# Minibinder mutations against a molybdopterin synthase sulfur carrier subunit

The target is the molybdopterin synthase sulfur carrier subunit from a Chloroflexota bacterium.

Target sequence: MTVTVKMAAVIQKLTDNQKEFTADGNDIYNLILNIENRYPGFQSQILTESEEVHQFLNIYVNDEDIRFLAGLQTIINAGDTVSFLPALAGGQ

Starting binder sequence: DNYVRKYYALKRFFSREIRRLGVSRPEFARLERKFDMAFVDFDEEELDEILNGPELREFLEELVEVVFGDVISDDERLERIAERALEVVRNA

Computed backbone of the complex, before any changes:
């Protein structure tokens, strides 16, 4: 599924200063792996060694925080927007 | 780069102000999302300019209205939050 990806300014360095681009994936985890193929080093900044989202990130599908959906297994569909923004550890 | 420091100081400030409302966890997440989405379309240069430039006060006044406008009806309270946010960014 082709989705629009948005990166908050403070993390755009992970995607070669691209704030918005399209990418493919059927869920959030698969999307992250596909972005990694394009931008090596991306996955290690987004996922922990145990393949969980770093506590310093919020990930949204359309306007919903994936923590209130299925997390990394959240299904994404063509035309969805997936946004990566910084979080505070204490704030989640 | 000091705009990163200023961004995180501002995000910490807004998180504290949202917590002071005593709202539920879903309501906290809803308000935090409004903060996050206000920044989602900035690139690094735009974020630097707004946080270090002459439009900062006006931007923070608008941001406070975006995040708190449907949960705080007291205009003087909203204005005071914006004044405190301004000081936080300038001192970051």
């Amino acid at each position: 599924m082709t989705v629009t990806v948005k990166m908050a300014a403070v993390i755009q360095k992970l995607t070669d200063n691209q704030k918005e681009f399209t990418a493919d994936g059927n869920d959030i985890y698969n999307l992250i792996l596909n972005i990694e193929n394009r931008y090596p080093g991306f996955q290690s900044q987004i996922l922990t060694e145990s393949e969980e989202v770093h506590q310093f990130l919020n990930i949204y599908v359309n306007d919903e925080d994936i923590r209130f959906l299925a997390g990394l297994q959240t299904i994404i569909n063509a035309g969805d927007t997936v946004s990566f923004l910084p979080a505070l550890a204490g704030g989640q | 780069d000091n705009y990163v420091r200023k961004y995180y100081a501002l995000k910490r400030f807004f998180s504290r102000e949202i917590r002071r409302l005593g709202v539920s966890r879903p309501e906290f997440a809803r308000l935090e999302r409004k903060f996050d989405m206000a920044f989602v379309d900035f690139d690094e240069e735009e974020l630097d300019e707004i946080l270090n430039g002459p439009e900062l006060r006006e931007f923070l006044e608008e941001l406070v209205e975006v995040v708190f406008g449907d949960v705080i009806s007291d205009d003087e309270r909203l204005e005071r939050i914006a004044e405190r946010a301004l000081e936080v960014v300038r001192n970051a």

All structures and effects on binding are computed predictions, not measurements.

## Binder helix 1 and the approach to helix 3

Trial 1 introduces D1S, K11A and E76G, and the variant is predicted to bind far more tightly than the starting design. In helix 1, binder K11 lies against target A87 and L88, whereas A11 reaches only L88. Binder positions 1 and 76 make no lasting contact before or after. Elsewhere, binder Y8 and S15 gain packing with target V10 and L88, respectively, and binder E32 gains a hydrogen bond to target N58, while binder R12 and E44 lose their packing. A smaller residue at position 11 may let the helices seat better, although its effect is not isolated. All three mutations carry forward.

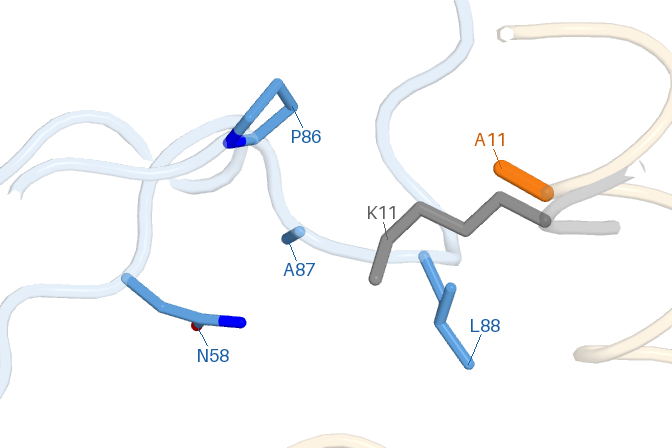
K11A is shown near target N58, P86, A87 and L88, with the old side chain gray, the new one orange and the target residues blue. These views use one predicted model apiece and draw its polar contacts as dashes; only those that persist from model to model count as bonds in the text.

Trial 2 adds R12S and E44A; relative to the best design so far, predicted binding improves. Binder R12 only grazes target L88, G91 and Q92, and S12 has no persistent contact. In helix 3, binder E44 brushes target A9, Q12, K13 and N17, and A44 brushes just the first two. Trimming long, charged side chains that lack firm partners may account for the gain. Both mutations are kept.

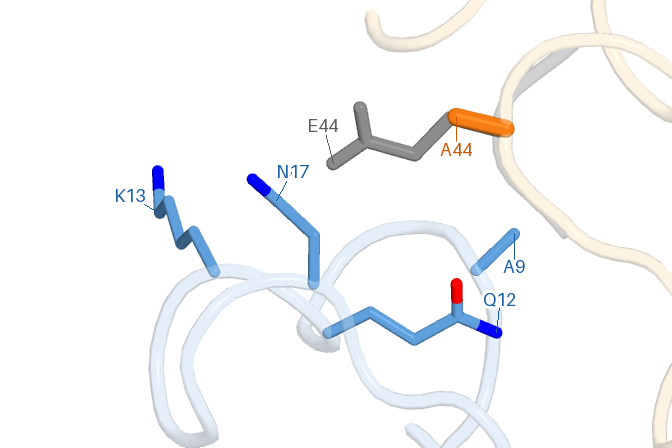
E44A is shown beside target A9, Q12, K13 and N17.

For trial 3, the model suggests that F14L with D43E hinders recognition of the target. Binder position 14 skims target L88 with either side chain. In the loop, binder E43 turns the slight contacts of D43 into packing and a salt bridge with target K19, but binder E46 loses its own bridge to that lysine. The two glutamates may compete for one partner, or F14L may disturb the binder's fold. Neither mutation is kept.

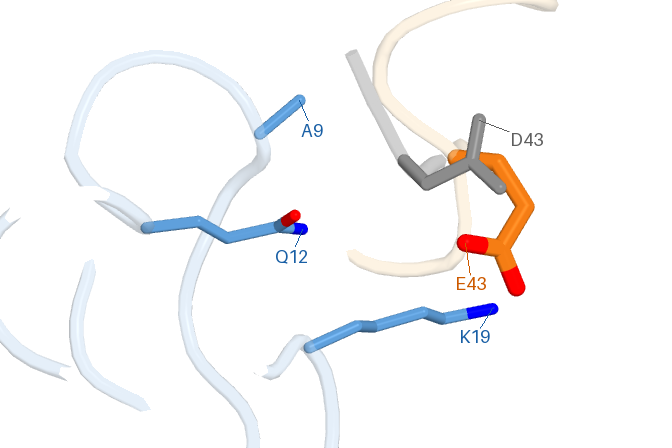
D43E is shown beside target A9, Q12 and K19.

## The face of binder helix 2

Trial 4 sets S15T, E32K and R33E against the best design so far: the variant is predicted to bind far more weakly. Beforehand, binder S15 and E32 both rest against target L88. E32 also forms a salt bridge with target R67 and hydrogen bonds with N58 and the L88 backbone, despite lying near the like-charged D65. Binder R33 lies on target Y60 and hydrogen-bonds to the D63 backbone. The variant cannot be placed reliably on the target, plausibly because the charge reversals disrupt this network, and it is discarded.

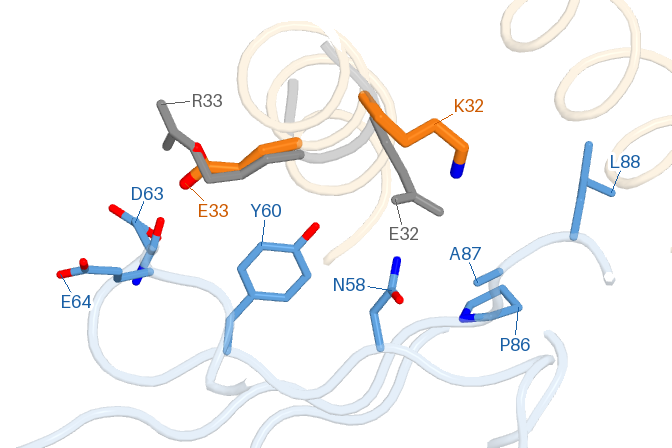
E32K and R33E are shown with target residues including N58, Y60, D63 and L88.

Trial 5 makes R25K and R33N, and predicted binding deteriorates. Binder K25 loses the faint contact of R25 with target Q92, while binder N33 preserves the contacts of R33 with target Y60 and D63. Binder V4 and D43 even gain packing, so the contacts do not explain the decline. Both arginines stay.

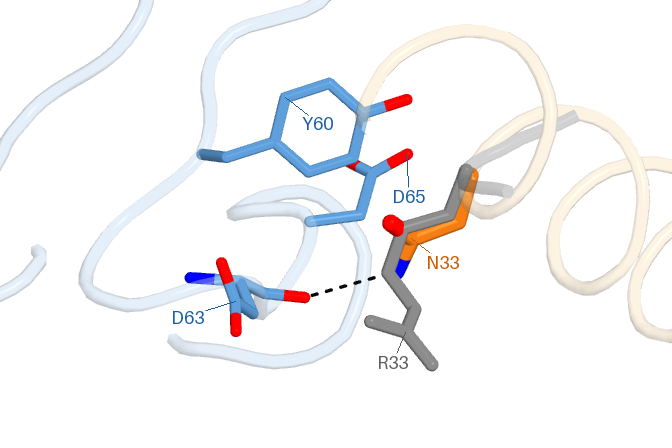
R33N is shown beside target Y60, D63 and D65.

In trial 6, the model suggests that F35Q, M37V and D43S together greatly hinder recognition. Binder F35 and M37 originally sit against target L88 and Y60, respectively, and binder D43 is peripheral. No dependable binding arrangement emerges for the variant, which is dropped. Polar glutamine and short, branched valine may cover these nonpolar surfaces poorly.

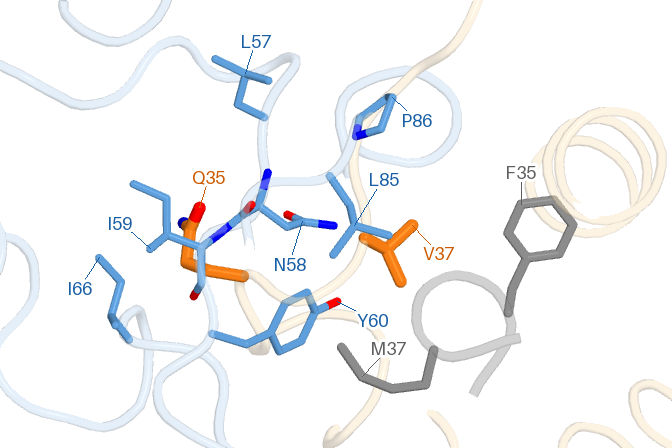
M37V and F35Q are shown with the variant laid onto the earlier design's pose, near target N58, Y60, L85 and P86.

Trial 7 compares E32L plus F35Y with the best design so far: predicted binding is far weaker. Binder L32 only brushes target N58 and Y60, and its side chain cannot supply the glutamate's hydrogen bonds or salt bridge. Binder Y35 loses the contact of F35 with target L88, and binder Y8 leaves target V10. Either the lost polar bonds or the lost packing could be responsible. The pair is rejected.

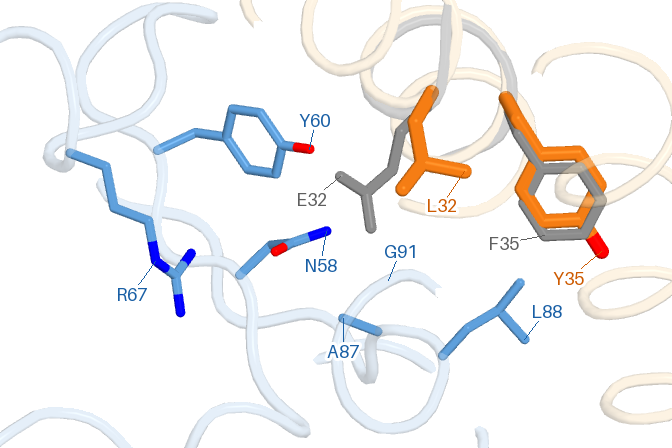
E32L and F35Y are shown with target residues including N58, Y60, R67 and L88.

## Side chains around target P86

Trial 8 applies the reversions A11K and A44E, and modelled binding deteriorates sharply. Both alanines make only slight contact. Binder K11 instead lies along target P86, A87 and L88 and hydrogen-bonds to the P86 backbone, while binder E44 meets target A9. However, target L88 loses its packing with binder S15 and its backbone hydrogen bond with binder E32. Consistent with trial 1, lysine may gain contacts at the expense of more useful ones, though A44E could share the blame. The alanines remain.

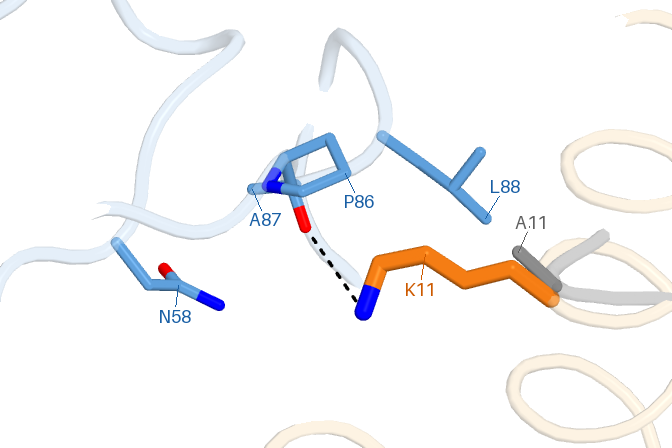
A11K is shown beside target N58, P86, A87 and L88.

For trial 9, the model suggests that Y7A with D36M strongly impairs recognition. Binder A7 gives up the tyrosine's packing against target V10 and P86. In helix 2, binder D36 hydrogen-bonds to target N58 and Y60 and contacts Y60 and L85; M36 offers only packing, against L85, P86 and L88. The binder shifts on the target, and its Y8 also loses V10 and P86, suggesting that both helices are unseated. Neither mutation carries forward.

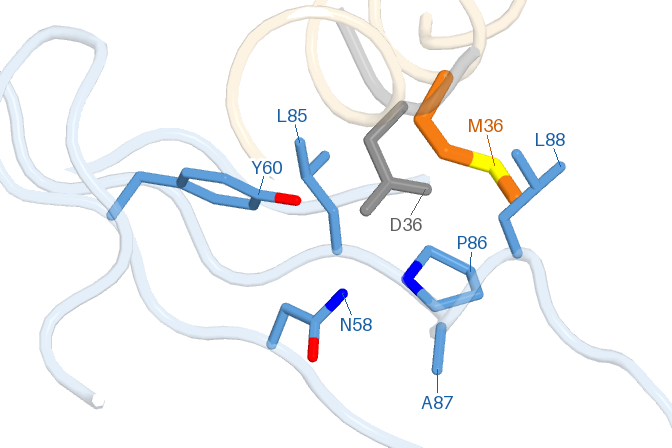
D36M is shown with target residues including N58, Y60, L85 and P86.

Trial 10 tests Y8W, F42M and E46Q against the best design so far: the variant is expected to bind far more weakly. Unlike Y8, binder W8 misses target V10, keeping P86 and reaching G90 and G91. Binder M42 retains the loop's backbone hydrogen bond to target Q12, but neutral Q46 cannot keep the salt bridge with target K19. The lost packing and charge pairing may both contribute. The variant is set aside.

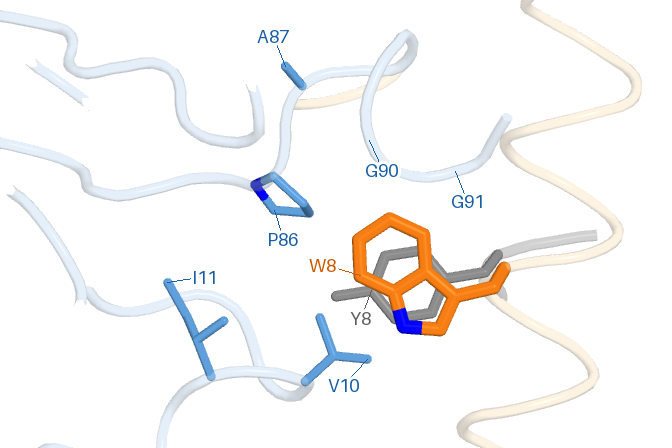
Y8W is shown with target residues including V10, P86, G90 and G91.

## The patch at target N58, Y60 and L85

Trial 11 combines R33Y and D36E; relative to the best design so far, predicted binding falls steeply. Binder Y33 spreads over target Y60, D63 and L85, and hydrogen-bonds to the backbone of N62 instead of D63. Binder E36 still touches target L85 but loses the hydrogen bonds to N58 and Y60, and binder M37 leaves Y60. The extra aromatic packing apparently cannot compensate, and the pair is dropped.

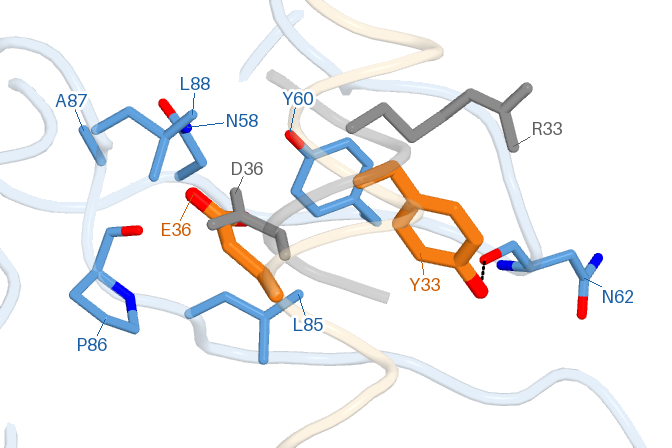
D36E and R33Y are shown with target residues including N58, Y60, N62 and L85.

In trial 12, the model suggests that Y7F, R33Q and D36F severely hinder recognition. Binder F7 keeps target V10 but loses P86, as does binder Y8, while binder Q33 preserves the arginine's contacts. Binder F36 covers target L85 through L88 without the aspartate's hydrogen bonds. As in trial 9, nonpolar contact seems a poor substitute for those bonds. None of the mutations is retained.

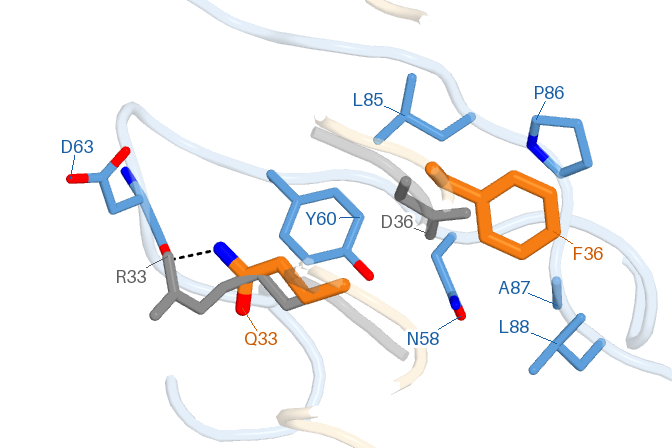
D36F and R33Q are shown with target residues including N58, Y60, D63 and L85.

Trial 13 pairs D36I with D43H, and the variant is predicted to bind far more weakly than the best design so far. It has no reliable placement, so its contacts are unknown. Because binder D43 is marginal, the likelier cause is that isoleucine cannot replace the hydrogen bonds from binder D36 to target N58 and Y60. Both aspartates stay.

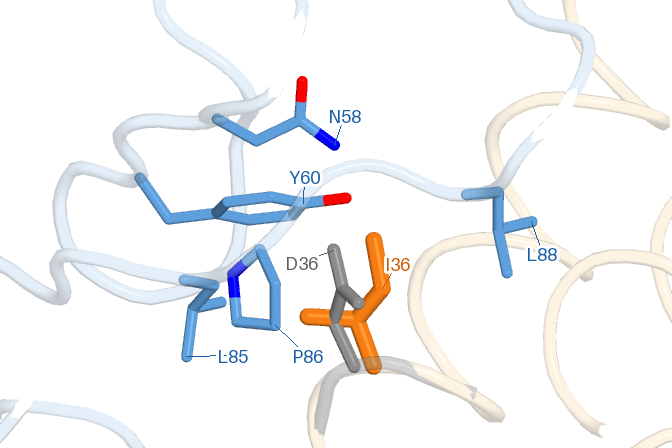
D36I is shown beside target N58, Y60, L85, P86 and L88.

## Binder helices 2 and 3 and their surroundings

Trial 14 introduces P26I and E55K, and predicted binding improves. Early in helix 2, binder P26 rests against target F68, which I26 only grazes. Binder loop position 55 has no stable contact with either side chain. The contacts do not explain the gain, which might reflect helix geometry or overall charge. Both mutations carry forward.

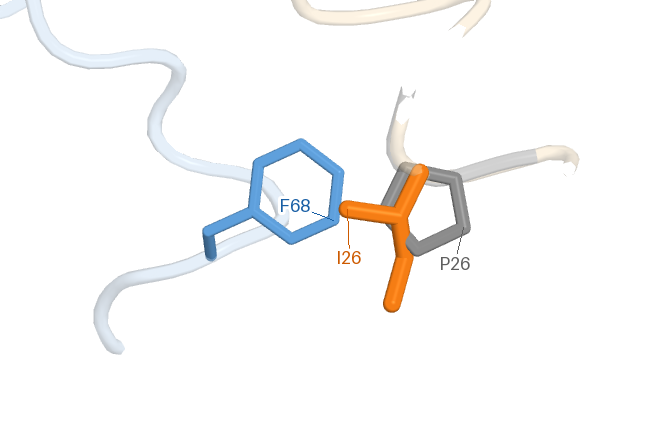
P26I is shown beside target F68.

For trial 15, the model suggests that E32N, R33K and L47Y greatly reduce recognition relative to this updated design. The original binder residues provide the polar network around target N58, R67 and D63, plus the contact of L47, in helix 3, with target A9. The variant yields no trustworthy complex and is discarded. Shorter, neutral asparagine cannot form the salt bridge with target R67, which may be part of the cause.

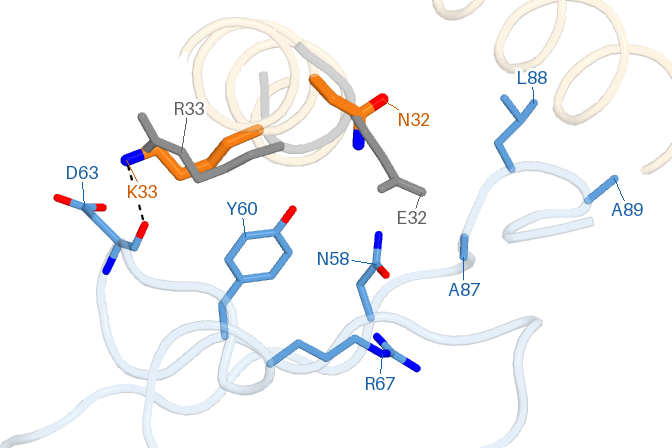
E32N and R33K are shown with target residues including N58, Y60, D63 and R67.

Trial 16 sets D36E and L47F against the best design so far: computed binding is far weaker. Binder E36 keeps the hydrogen bonds to target N58 and Y60 this time, and binder F47 still meets target A9. Yet binder positions 36 and 37 both stop packing against target Y60, and binder Y8 loses target V10. A new salt bridge from binder R33 to target D63 does not rescue the variant. As in trial 11, the longer glutamate may spoil the fit around Y60, although L47F could also matter. Neither is kept.

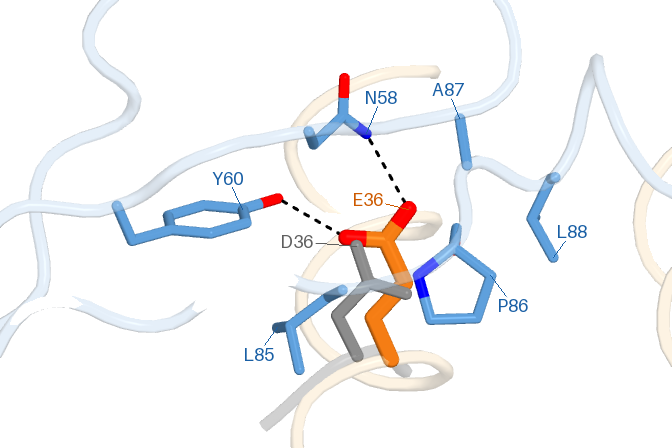
D36E is shown with target residues including N58, Y60, L85 and P86.

## The interface as a whole

The best design overall comes from trial 14. It carries D1S, K11A, R12S, P26I, E44A, E55K and E76G, has a confidently modelled interface, and is predicted to bind far better than the starting design.

Final binder sequence: SNYVRKYYALASFFSREIRRLGVSRIEFARLERKFDMAFVDFDAEELDEILNGPKLREFLEELVEVVFGDVISDDGRLERIAERALEVVRNA

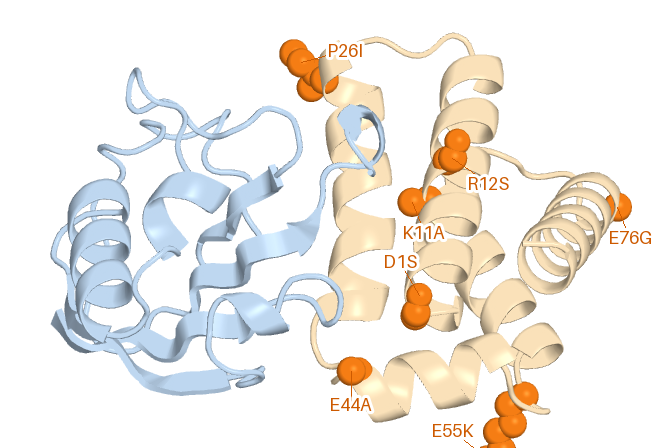
The whole final complex is shown with the target pale blue, the binder pale orange and the side chains that differ from the start as orange spheres.

The predictions favor a polar center on binder helix 2: glutamate at position 32 for target N58, R67 and the L88 backbone, and the shorter aspartate at 36 for target N58 and Y60. Arginine at 33 accompanies them, against target Y60 and D63. Every variant altering these positions fares worse, though mutations always come in groups, so individual preferences are inferences.

Around this center, the favored design uses aromatic and nonpolar packing: binder Y7 and Y8 on target V10 and P86, binder F28 and F35 on target L88, binder M37 on target Y60, binder V40 on target K6 and L85, and binder L47 on target A9. Acidic binder residues D41 and E46 pair with target K6 and K19, respectively, and small side chains suit binder positions 11, 12 and 44.

The predictions argue against removing or reversing the charge at binder position 32, placing longer or hydrophobic residues at 36, and restoring long, charged side chains at 11 and 44, even when such changes add contacts of their own.